The starting design is a nanobody modelled against YjcQ, a protein from Lachnospiraceae.

Target: MKRGIDMGTQLSKDADKLLCILYKKYLDKRKENVPKNDAKLCGGSNLIRDTLVPNWSLSDVDNTCWELSRAGMLKVNGSNNSIYLVWLSDSGIVYMENRFKNGVKEVTEFLTSFIP

Starting design: DVQLQASGGGSVQAGGSLRLSCVASQNVSSFEEVGWYRQVPGSQRERVALIIGDVPLYAGSVEGRFTISRDNAKNSIYLQMNNLKPEDSAVYYCRAYRSRLYWGQGTQVTVSS

Structure prediction before any mutation:
């Protein structure tokens, strides 16, 4: 059963990868007993780039975050060329919970298939 | 390992002010997140204020009254609490995050009506 996300929209490879990285960080925070509403917070695109995807240009991070927002996976607060806050949507978390039922272990295994 | 030392709690009348301080054993600029949480008995800790990256976020109940700040030179995180209300009474904890979560010890804030 699909909840809140139109599964007719396909994510690019970069968007899929970034979403998995953000979800893994969310799960890691949840293991540390961070409340859900705080664990959803990802920060701005500079923080995401510098700490999670340092090999990406800031422009690619921005564009990928907007793609994920259009797909209903993220909420984004920012302007045309400046994103200062990103967080996982409730729909995005449900989608990822259904995709990775074994939690952080399964997400980690998927991510290693992207990065040697 | 990171150690956080919170202080500055106390008793005040409603409408009063307090400033909480949290000194870190490591450079506070290295943390992705620094913040203040509070807890009343029987409840979970709730976010009061958080700096994530360079962006401050506040709980709605404290916005406009509380200000979080970071002083990298003093390795400290502050919470300025103005116009305090009885519902602000709680144990306040500072928190930092970098790959894992670090908590300070609590400091009690008590606001009398």
């Amino acid at each position: 059963m699909k909840r809140g996300i139109d599964m007719g929209t396909q994510l690019s490879k970069d968007a899929d990868k970034l979403l998995c990285i953000l979800y893994k960080k969310y799960l890691d925070k949840r293991k540390e007993n961070v409340p859900k509403n705080d664990a959803k917070l990802c920060g701005g695109s500079n923080l995401i780039r510098d700490t999670l995807v340092p090999n990406w240009s800031l422009s690619d991070v921005d564009n990928t975050c907007w793609e994920l927002s259009r797909a209903g996976m993220l909420k984004v607060n920012g302007s045309n060329n400046s994103i200062y806050l990103v967080w996982l949507s409730d729909s995005g978390i449900v989608y990822m919970e259904n995709r990775f039922k074994n939690g952080v272990k399964e997400v980690t295994e998927f991510l290693t298939s992207f990065i040697p | 390992d990171v150690q956080l030392q919170a202080s500055g709690g106390g008793s005040v009348q409603a409408g009063g002010s307090l400033r909480l301080s949290c000194v870190a054993s490591q450079n506070v600029s290295s943390f992705e997140e620094v913040g203040w949480y509070r807890q009343v008995p029987g409840s979970q800790r709730e976010r009061v204020a958080l700096i994530i990256g360079d962006v401050p976020l506040y709980a709605g109940s404290v916005e406009g009254r509380f200000t979080i700040s970071r002083d990298n030179a003093k390795n400290s995180i502050y919470l300025q609490m103005n116009n305090l209300k009885p519902e602000d009474s709680a144990v306040y904890y500072c928190r930092a995050y970098r790959s894992r979560l670090y908590w300070g010890q609590g400091t009690q804030v008590t606001v009398s009506s």

Numbering is sequential along each chain, not an antibody scheme, and residues are the binder's unless marked as the target's. In CDR1, Glu32 and Glu33 form salt bridges with target Lys25 and Lys29, while framework Tyr37 and Arg47 engage target Asp38. CDR2 lays Ile52, Val55 and Leu57 over the target's Leu41–Gly43 loop and Tyr84–Leu85 strand. In CDR3, Tyr97 rests against target Lys29, and Leu101 against target Glu32 and Val34.

All structures and binding changes here are computed by a model, not measured. Each variant is made from, and compared with, the working design, the best so far.

Q: What does Tyr97Asp do in CDR3?

A: The variant is a much poorer predicted binder. Tyr97 lies against target Lys29, and with aspartate the model finds no reliable placement. An opposite charge apparently cannot replace the ring's broad contact.

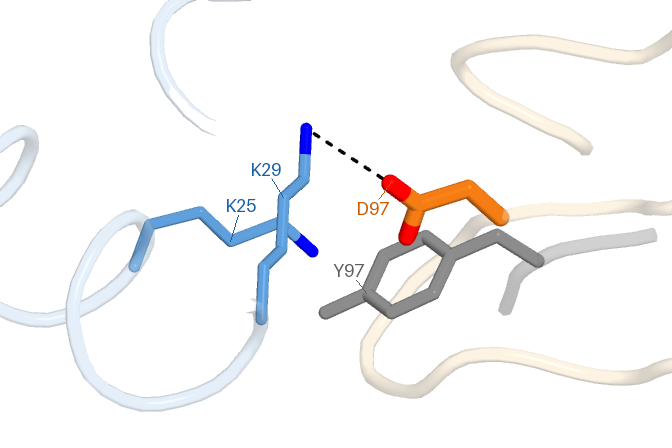
Tyr97Asp near target Lys25 and Lys29, with the old side chain gray, the new one orange and target residues blue. In every panel, a dashed line is a polar contact in that particular model; the discussion ignores those that don't recur across predictions.

Q: How do Glu33Tyr, Tyr97Met and Leu101Thr fare together?

A: They are predicted to bind worse. The pose changes: Tyr33 hydrogen-bonds to target Lys17, Met97 meets target Pro116, and Thr101 has no lasting partner. Giving up the old contacts with target Lys29, Glu32 and Val34 may have unseated the binder.

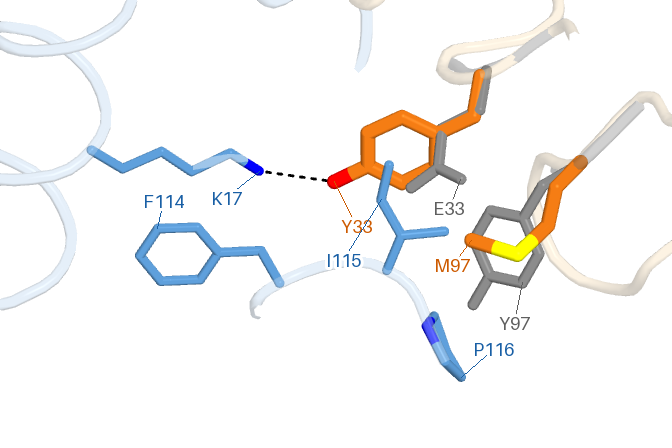
Glu33Tyr and Tyr97Met near target Lys17, Ile115 and Pro116, with the old binder laid onto the new pose.

Q: What about Leu57His in CDR2?

A: The modelled interaction gets much weaker. Leucine nestles against target Leu41 and Leu85, whereas histidine leaves the pose uncertain. A polar ring probably suits this greasy patch poorly.

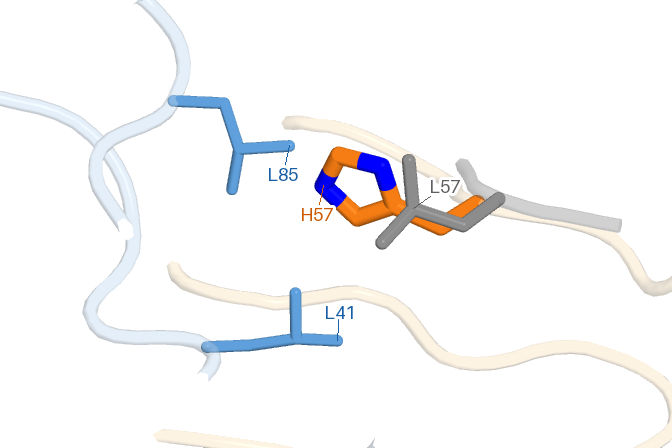
Leu57His near target Leu41 and Leu85.

Q: What happens with Leu101Arg in CDR3?

A: It is expected to hurt badly. Arginine hydrogen-bonds to the backbone of target Glu32 and Asn33 but loses leucine's contact with target Val34. That nonpolar contact may be worth more than the new bonds.

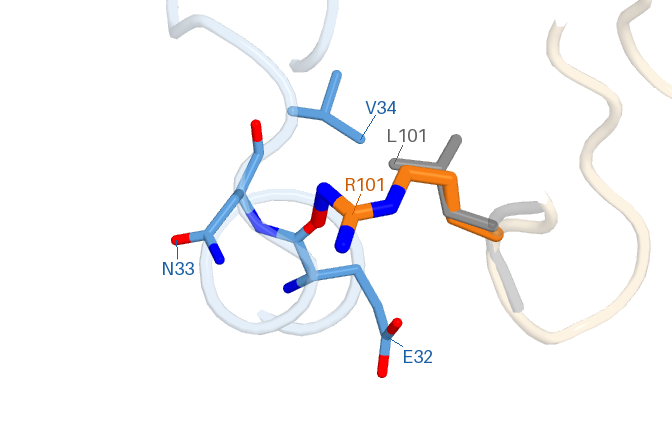
Leu101Arg near target Glu32, Asn33 and Val34.

Q: How does Glu33Leu with Tyr97Gln compare?

A: This variant is predicted to bind far worse, with no dependable pose. Both original residues hold target Lys29, by charge and by packing, so the pair plausibly strips away that anchor.

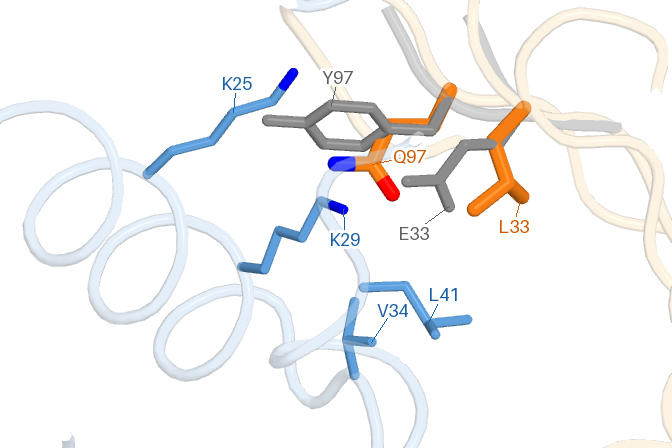
Glu33Leu and Tyr97Gln near target Lys25 and Lys29, with the variant laid onto the earlier pose.

Q: What comes of Val34Leu in CDR1?

A: The variant is a better predicted binder and becomes the working design. Neither side chain stays in touch with the target, but Arg100 now leans on target Glu32. The effect seems indirect, perhaps through packing within the nanobody.

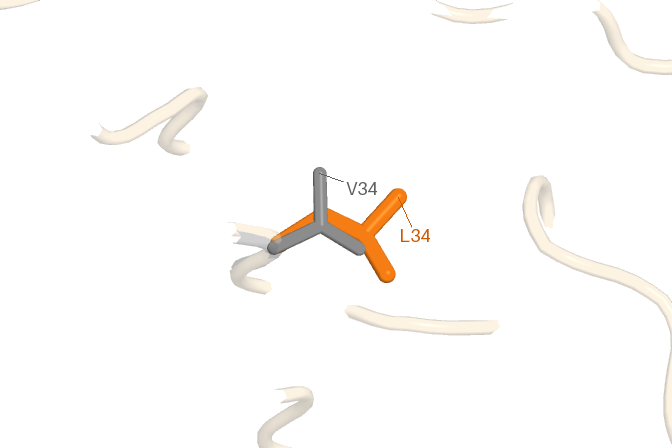
Val34Leu, with no target residue close enough to draw.

Q: And Ile52Val combined with Tyr97Asp?

A: The modelled interaction weakens sharply, and no trustworthy pose emerges. Ile52 covers target Leu41 and Gly43, and valine offers less surface. However, Tyr97Asp already gave a large predicted loss alone, so valine's part is unclear.

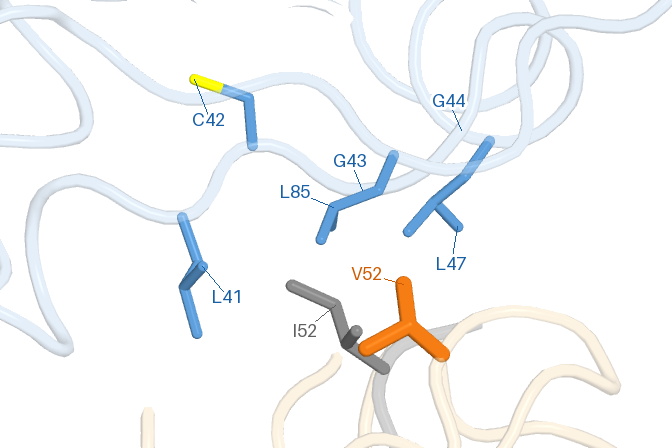
Ile52Val near target Leu41, Cys42 and Gly43.

Q: What do Val55Thr in CDR2 and Ser99Lys in CDR3 bring?

A: They are expected to help, and both are carried forward. Threonine keeps valine's contact with target Tyr84 and adds a hydrogen bond to its backbone. Position 99 only grazes target Glu32 either way, and Tyr37 loses its packing against target Asp38. The new bond is a plausible cause, though neither swap is tested alone.

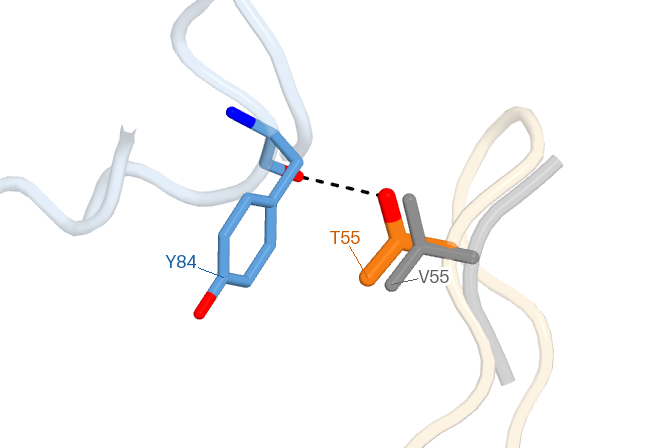
Val55Thr beside target Tyr84.

Q: Does Ser30Arg in CDR1 make a difference?

A: Predicted binding is essentially unchanged, so the working design keeps serine. Neither residue makes a lasting contact with the target.

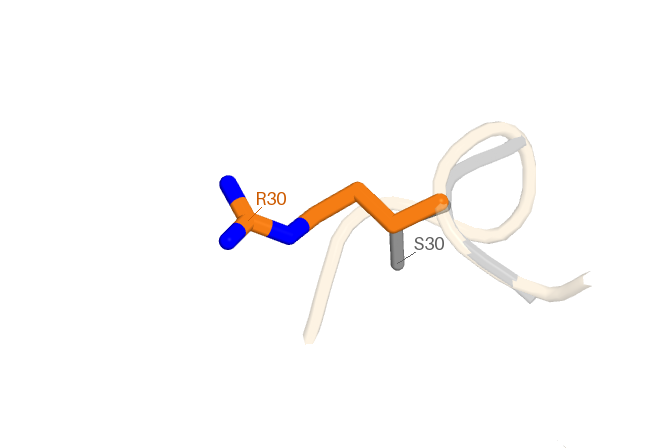
Ser30Arg, with no target residue within drawing range.

Q: What follows from Gly53Val in CDR2 with Arg95Gln in CDR3?

A: The result is a far poorer predicted binder that the model cannot place reliably. Gly53 skims target Leu47, and Arg95 forms a salt bridge with target Asp38 in the working design. Added bulk, lost charge or both could be responsible.

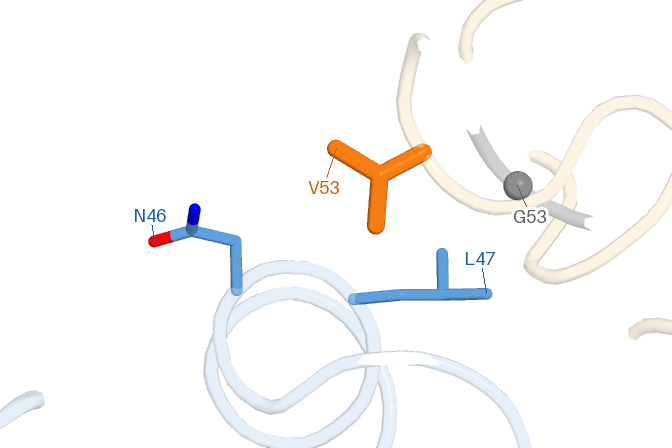
Gly53Val near target Asn46 and Leu47.

Q: How does Tyr97Gly fare?

A: It is expected to hurt greatly, and the pose becomes uncertain. The ring now lies against target Lys29 and Glu32. Glycine leaves nothing to fill that space and may also loosen CDR3.

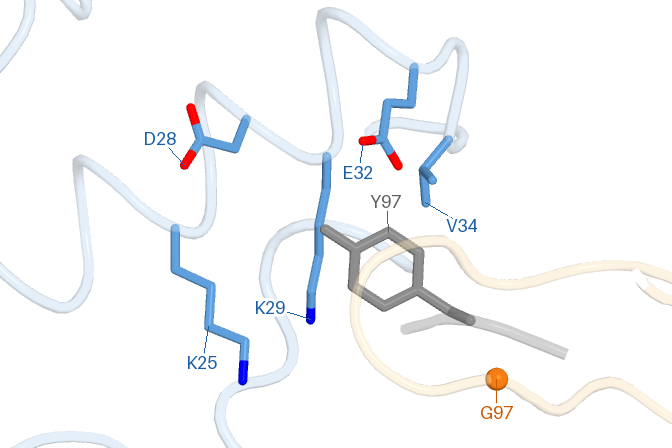
Tyr97Gly near target Lys29, Glu32 and Val34.

Q: What does Glu32Lys do in the binder's CDR1?

A: The variant is predicted to bind much worse, with no convincing placement. Glutamate pairs with target Lys25, so reversing its charge likely turns attraction into repulsion.

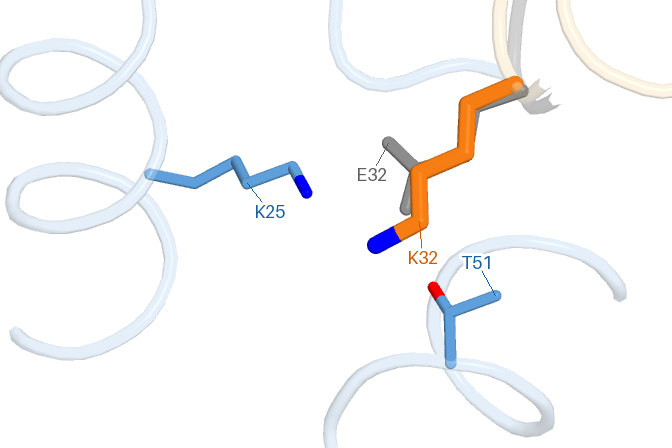
Glu32Lys near target Lys25 and Thr51, with the variant laid onto the earlier pose.

Q: What about Leu50Gly in CDR2?

A: The modelled interaction gets far weaker. Leucine only brushes target Leu41, and glycine loses even that. Meanwhile Arg47, Ile52 and Leu57 lose packing against target Asp38, Cys42 and Leu41 respectively, suggesting that Leu50 supports its neighbours.

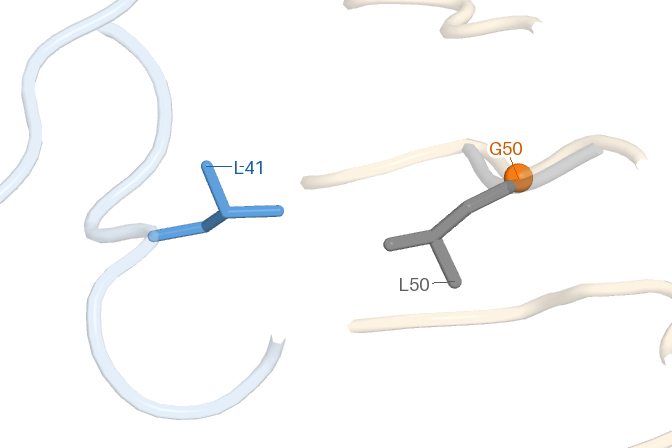
Leu50Gly near target Leu41.

Q: How do Leu57Arg and Tyr97Val work together?

A: They make a poorer predicted binder. In an altered pose, Arg57 leaves target Leu41 and Leu85 for a salt bridge with target Asp50, uncomfortably near the like charge of target Arg49. Val97 meets target Leu47 instead of Lys29 and Glu32. The new contacts apparently fall short of the old.

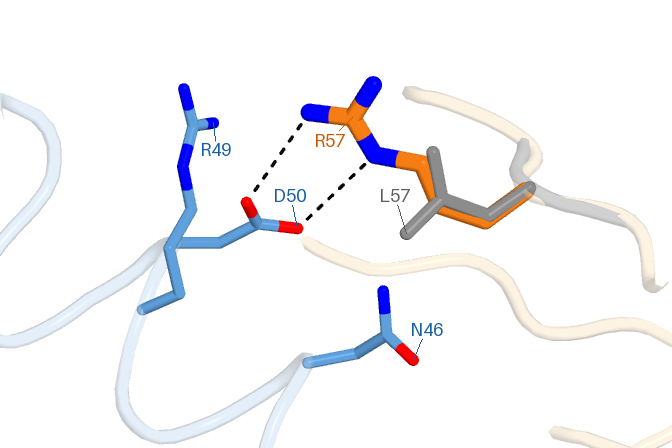
Leu57Arg near target Arg49 and Asp50, with the old binder laid onto the new pose.

Q: What happens with Tyr97Leu?

A: It is predicted to bind worse, though the loss is milder than with glycine or aspartate. Leucine still reaches target Lys29 but not target Glu32, and Arg47 loses its packing against target Asp38. Nonpolar bulk seems to do part of the ring's job.

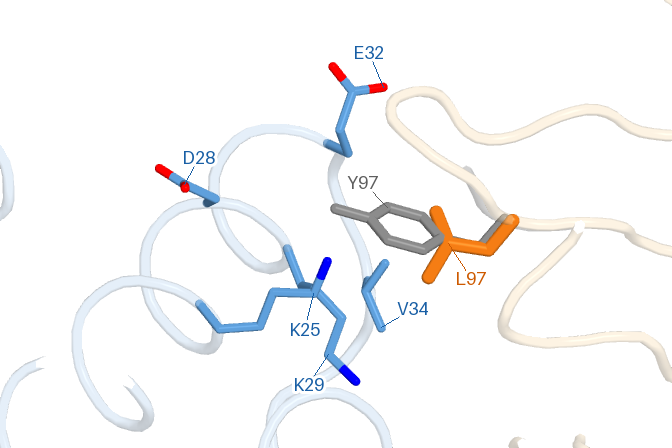
Tyr97Leu near target Lys29, Glu32 and Val34.

Q: And Ile52His with Thr55Trp in CDR2?

A: The pair is expected to hurt severely, leaving no credible pose. Histidine brings polarity to the contact with the target's Leu41–Gly43 loop, while bulky tryptophan removes the hydroxyl beside target Tyr84. Either could disrupt the fit.

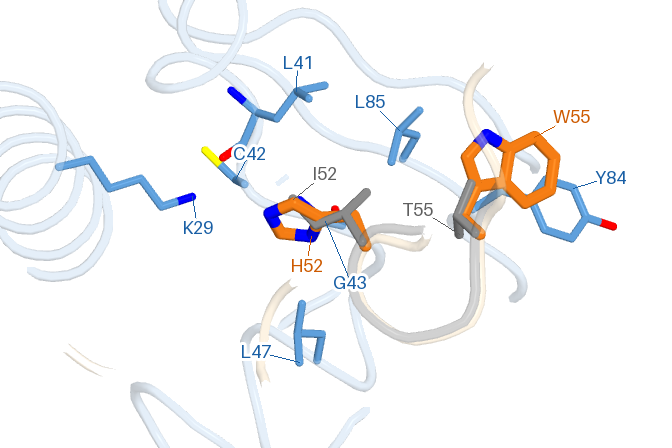
Ile52His and Thr55Trp near target Leu41, Gly43 and Tyr84.

Q: What comes of combining Ser30Arg, Pro56Ile and Leu101Asn?

A: The modelled interaction gets stronger, and all three enter the working design. Ile56 makes a backbone hydrogen bond to target Tyr84, perhaps helped by restoring the amide hydrogen that proline lacks. Asn101 keeps leucine's backbone bond to target Glu32 and contact with target Val34, and also nestles against that glutamate. Tyr37 regains its packing against target Asp38, while Ile52 loses target Cys42. Arg30 has no steady partner and was neutral alone, so the other swaps are likelier contributors.

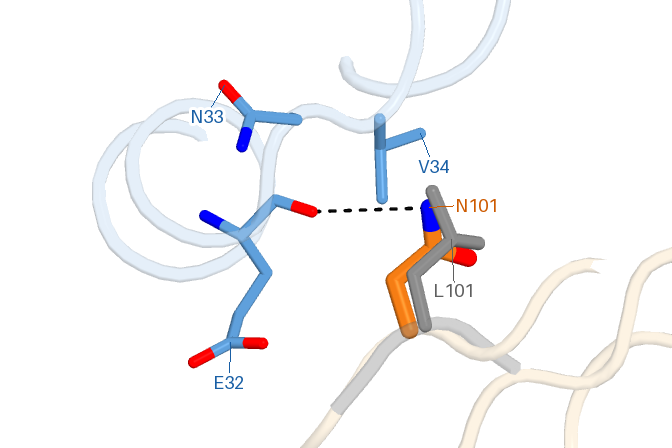
Leu101Asn near target Glu32, Asn33 and Val34.

Q: How do Ile52Tyr, Arg95Ile and Tyr97Gly compare?

A: The variant is a much poorer predicted binder, without a settled pose. Ile52 fits against target Leu41, Gly43 and Leu47, Arg95 now only skims target Val34 and Asp38, and Tyr97 meets target Lys29 and Val34. Tyr97Gly alone could account for the loss, so little is learned about the others.

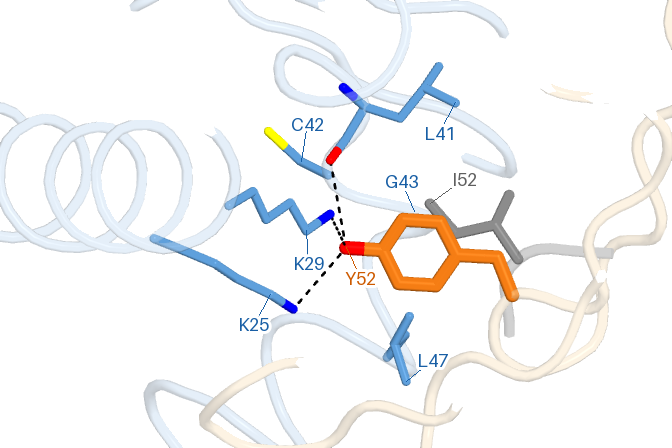
Ile52Tyr near target Leu41, Gly43 and Leu47.

Q: What does Gly53Ile do in CDR2?

A: It is predicted to bind far worse. Isoleucine presses against target Leu47, which glycine only skims, but Ile52 loses target Gly43, Thr55 its packing against target Tyr84, and Ile56 its backbone bond. Tyr37 and Arg95 gain contacts with target Pro35 and Val34, yet Arg95 also nears the like-charged target Lys29. The extra bulk probably pushes CDR2 out of place.

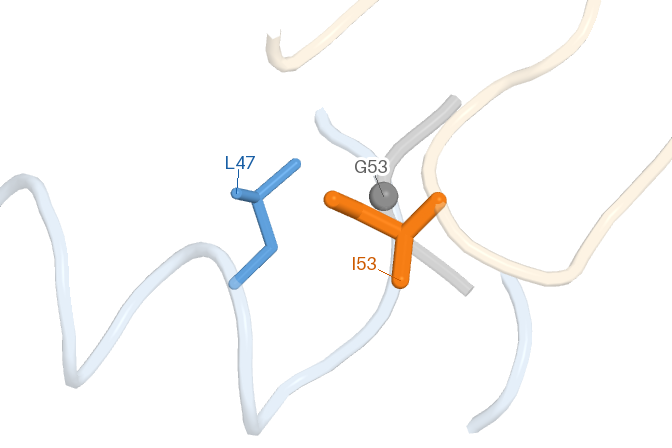
Gly53Ile beside target Leu47.

The best design overall carries Ser30Arg, Val34Leu, Val55Thr, Pro56Ile, Ser99Lys and Leu101Asn. It is a far better predicted binder than the start, and its interface is modelled with confidence.

Final design: DVQLQASGGGSVQAGGSLRLSCVASQNVSRFEELGWYRQVPGSQRERVALIIGDTILYAGSVEGRFTISRDNAKNSIYLQMNNLKPEDSAVYYCRAYRKRNYWGQGTQVTVSS

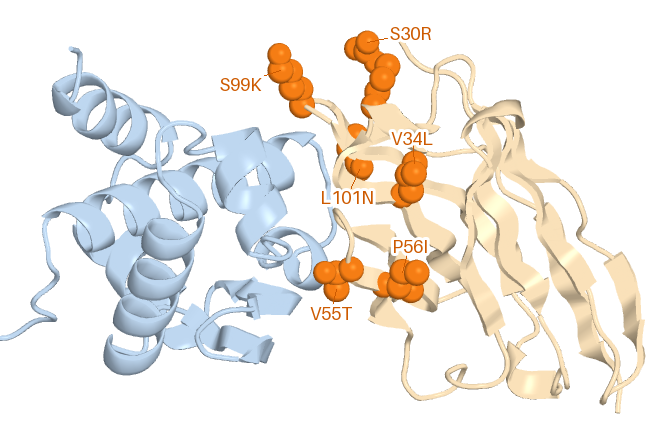
The whole final complex, with the target pale blue, the binder pale orange and side chains that differ from the start as orange spheres.

Against this target, the predictions favor acidic residues at binder positions 32 and 33 facing the target's helical Lys25 and Lys29, with a tyrosine ring at 97 lying against that Lys29. Tyr37 and Arg47 supply a hydrogen bond and a positive charge for target Asp38. In CDR2, they favor aliphatic side chains at 52 and 57 for the target's leucines, supported by Leu50, and glycine at 53. The best design also hydrogen-bonds to target Tyr84 through Thr55 and the backbone at 56, has leucine at 34, and fits a compact, uncharged residue at 101 against target Glu32 and Val34.

The predictions argue against a positive charge at binder position 32, arginine at 101, polar residues at 57, bulk at 53, and shrinking the side chains at 50 or 97.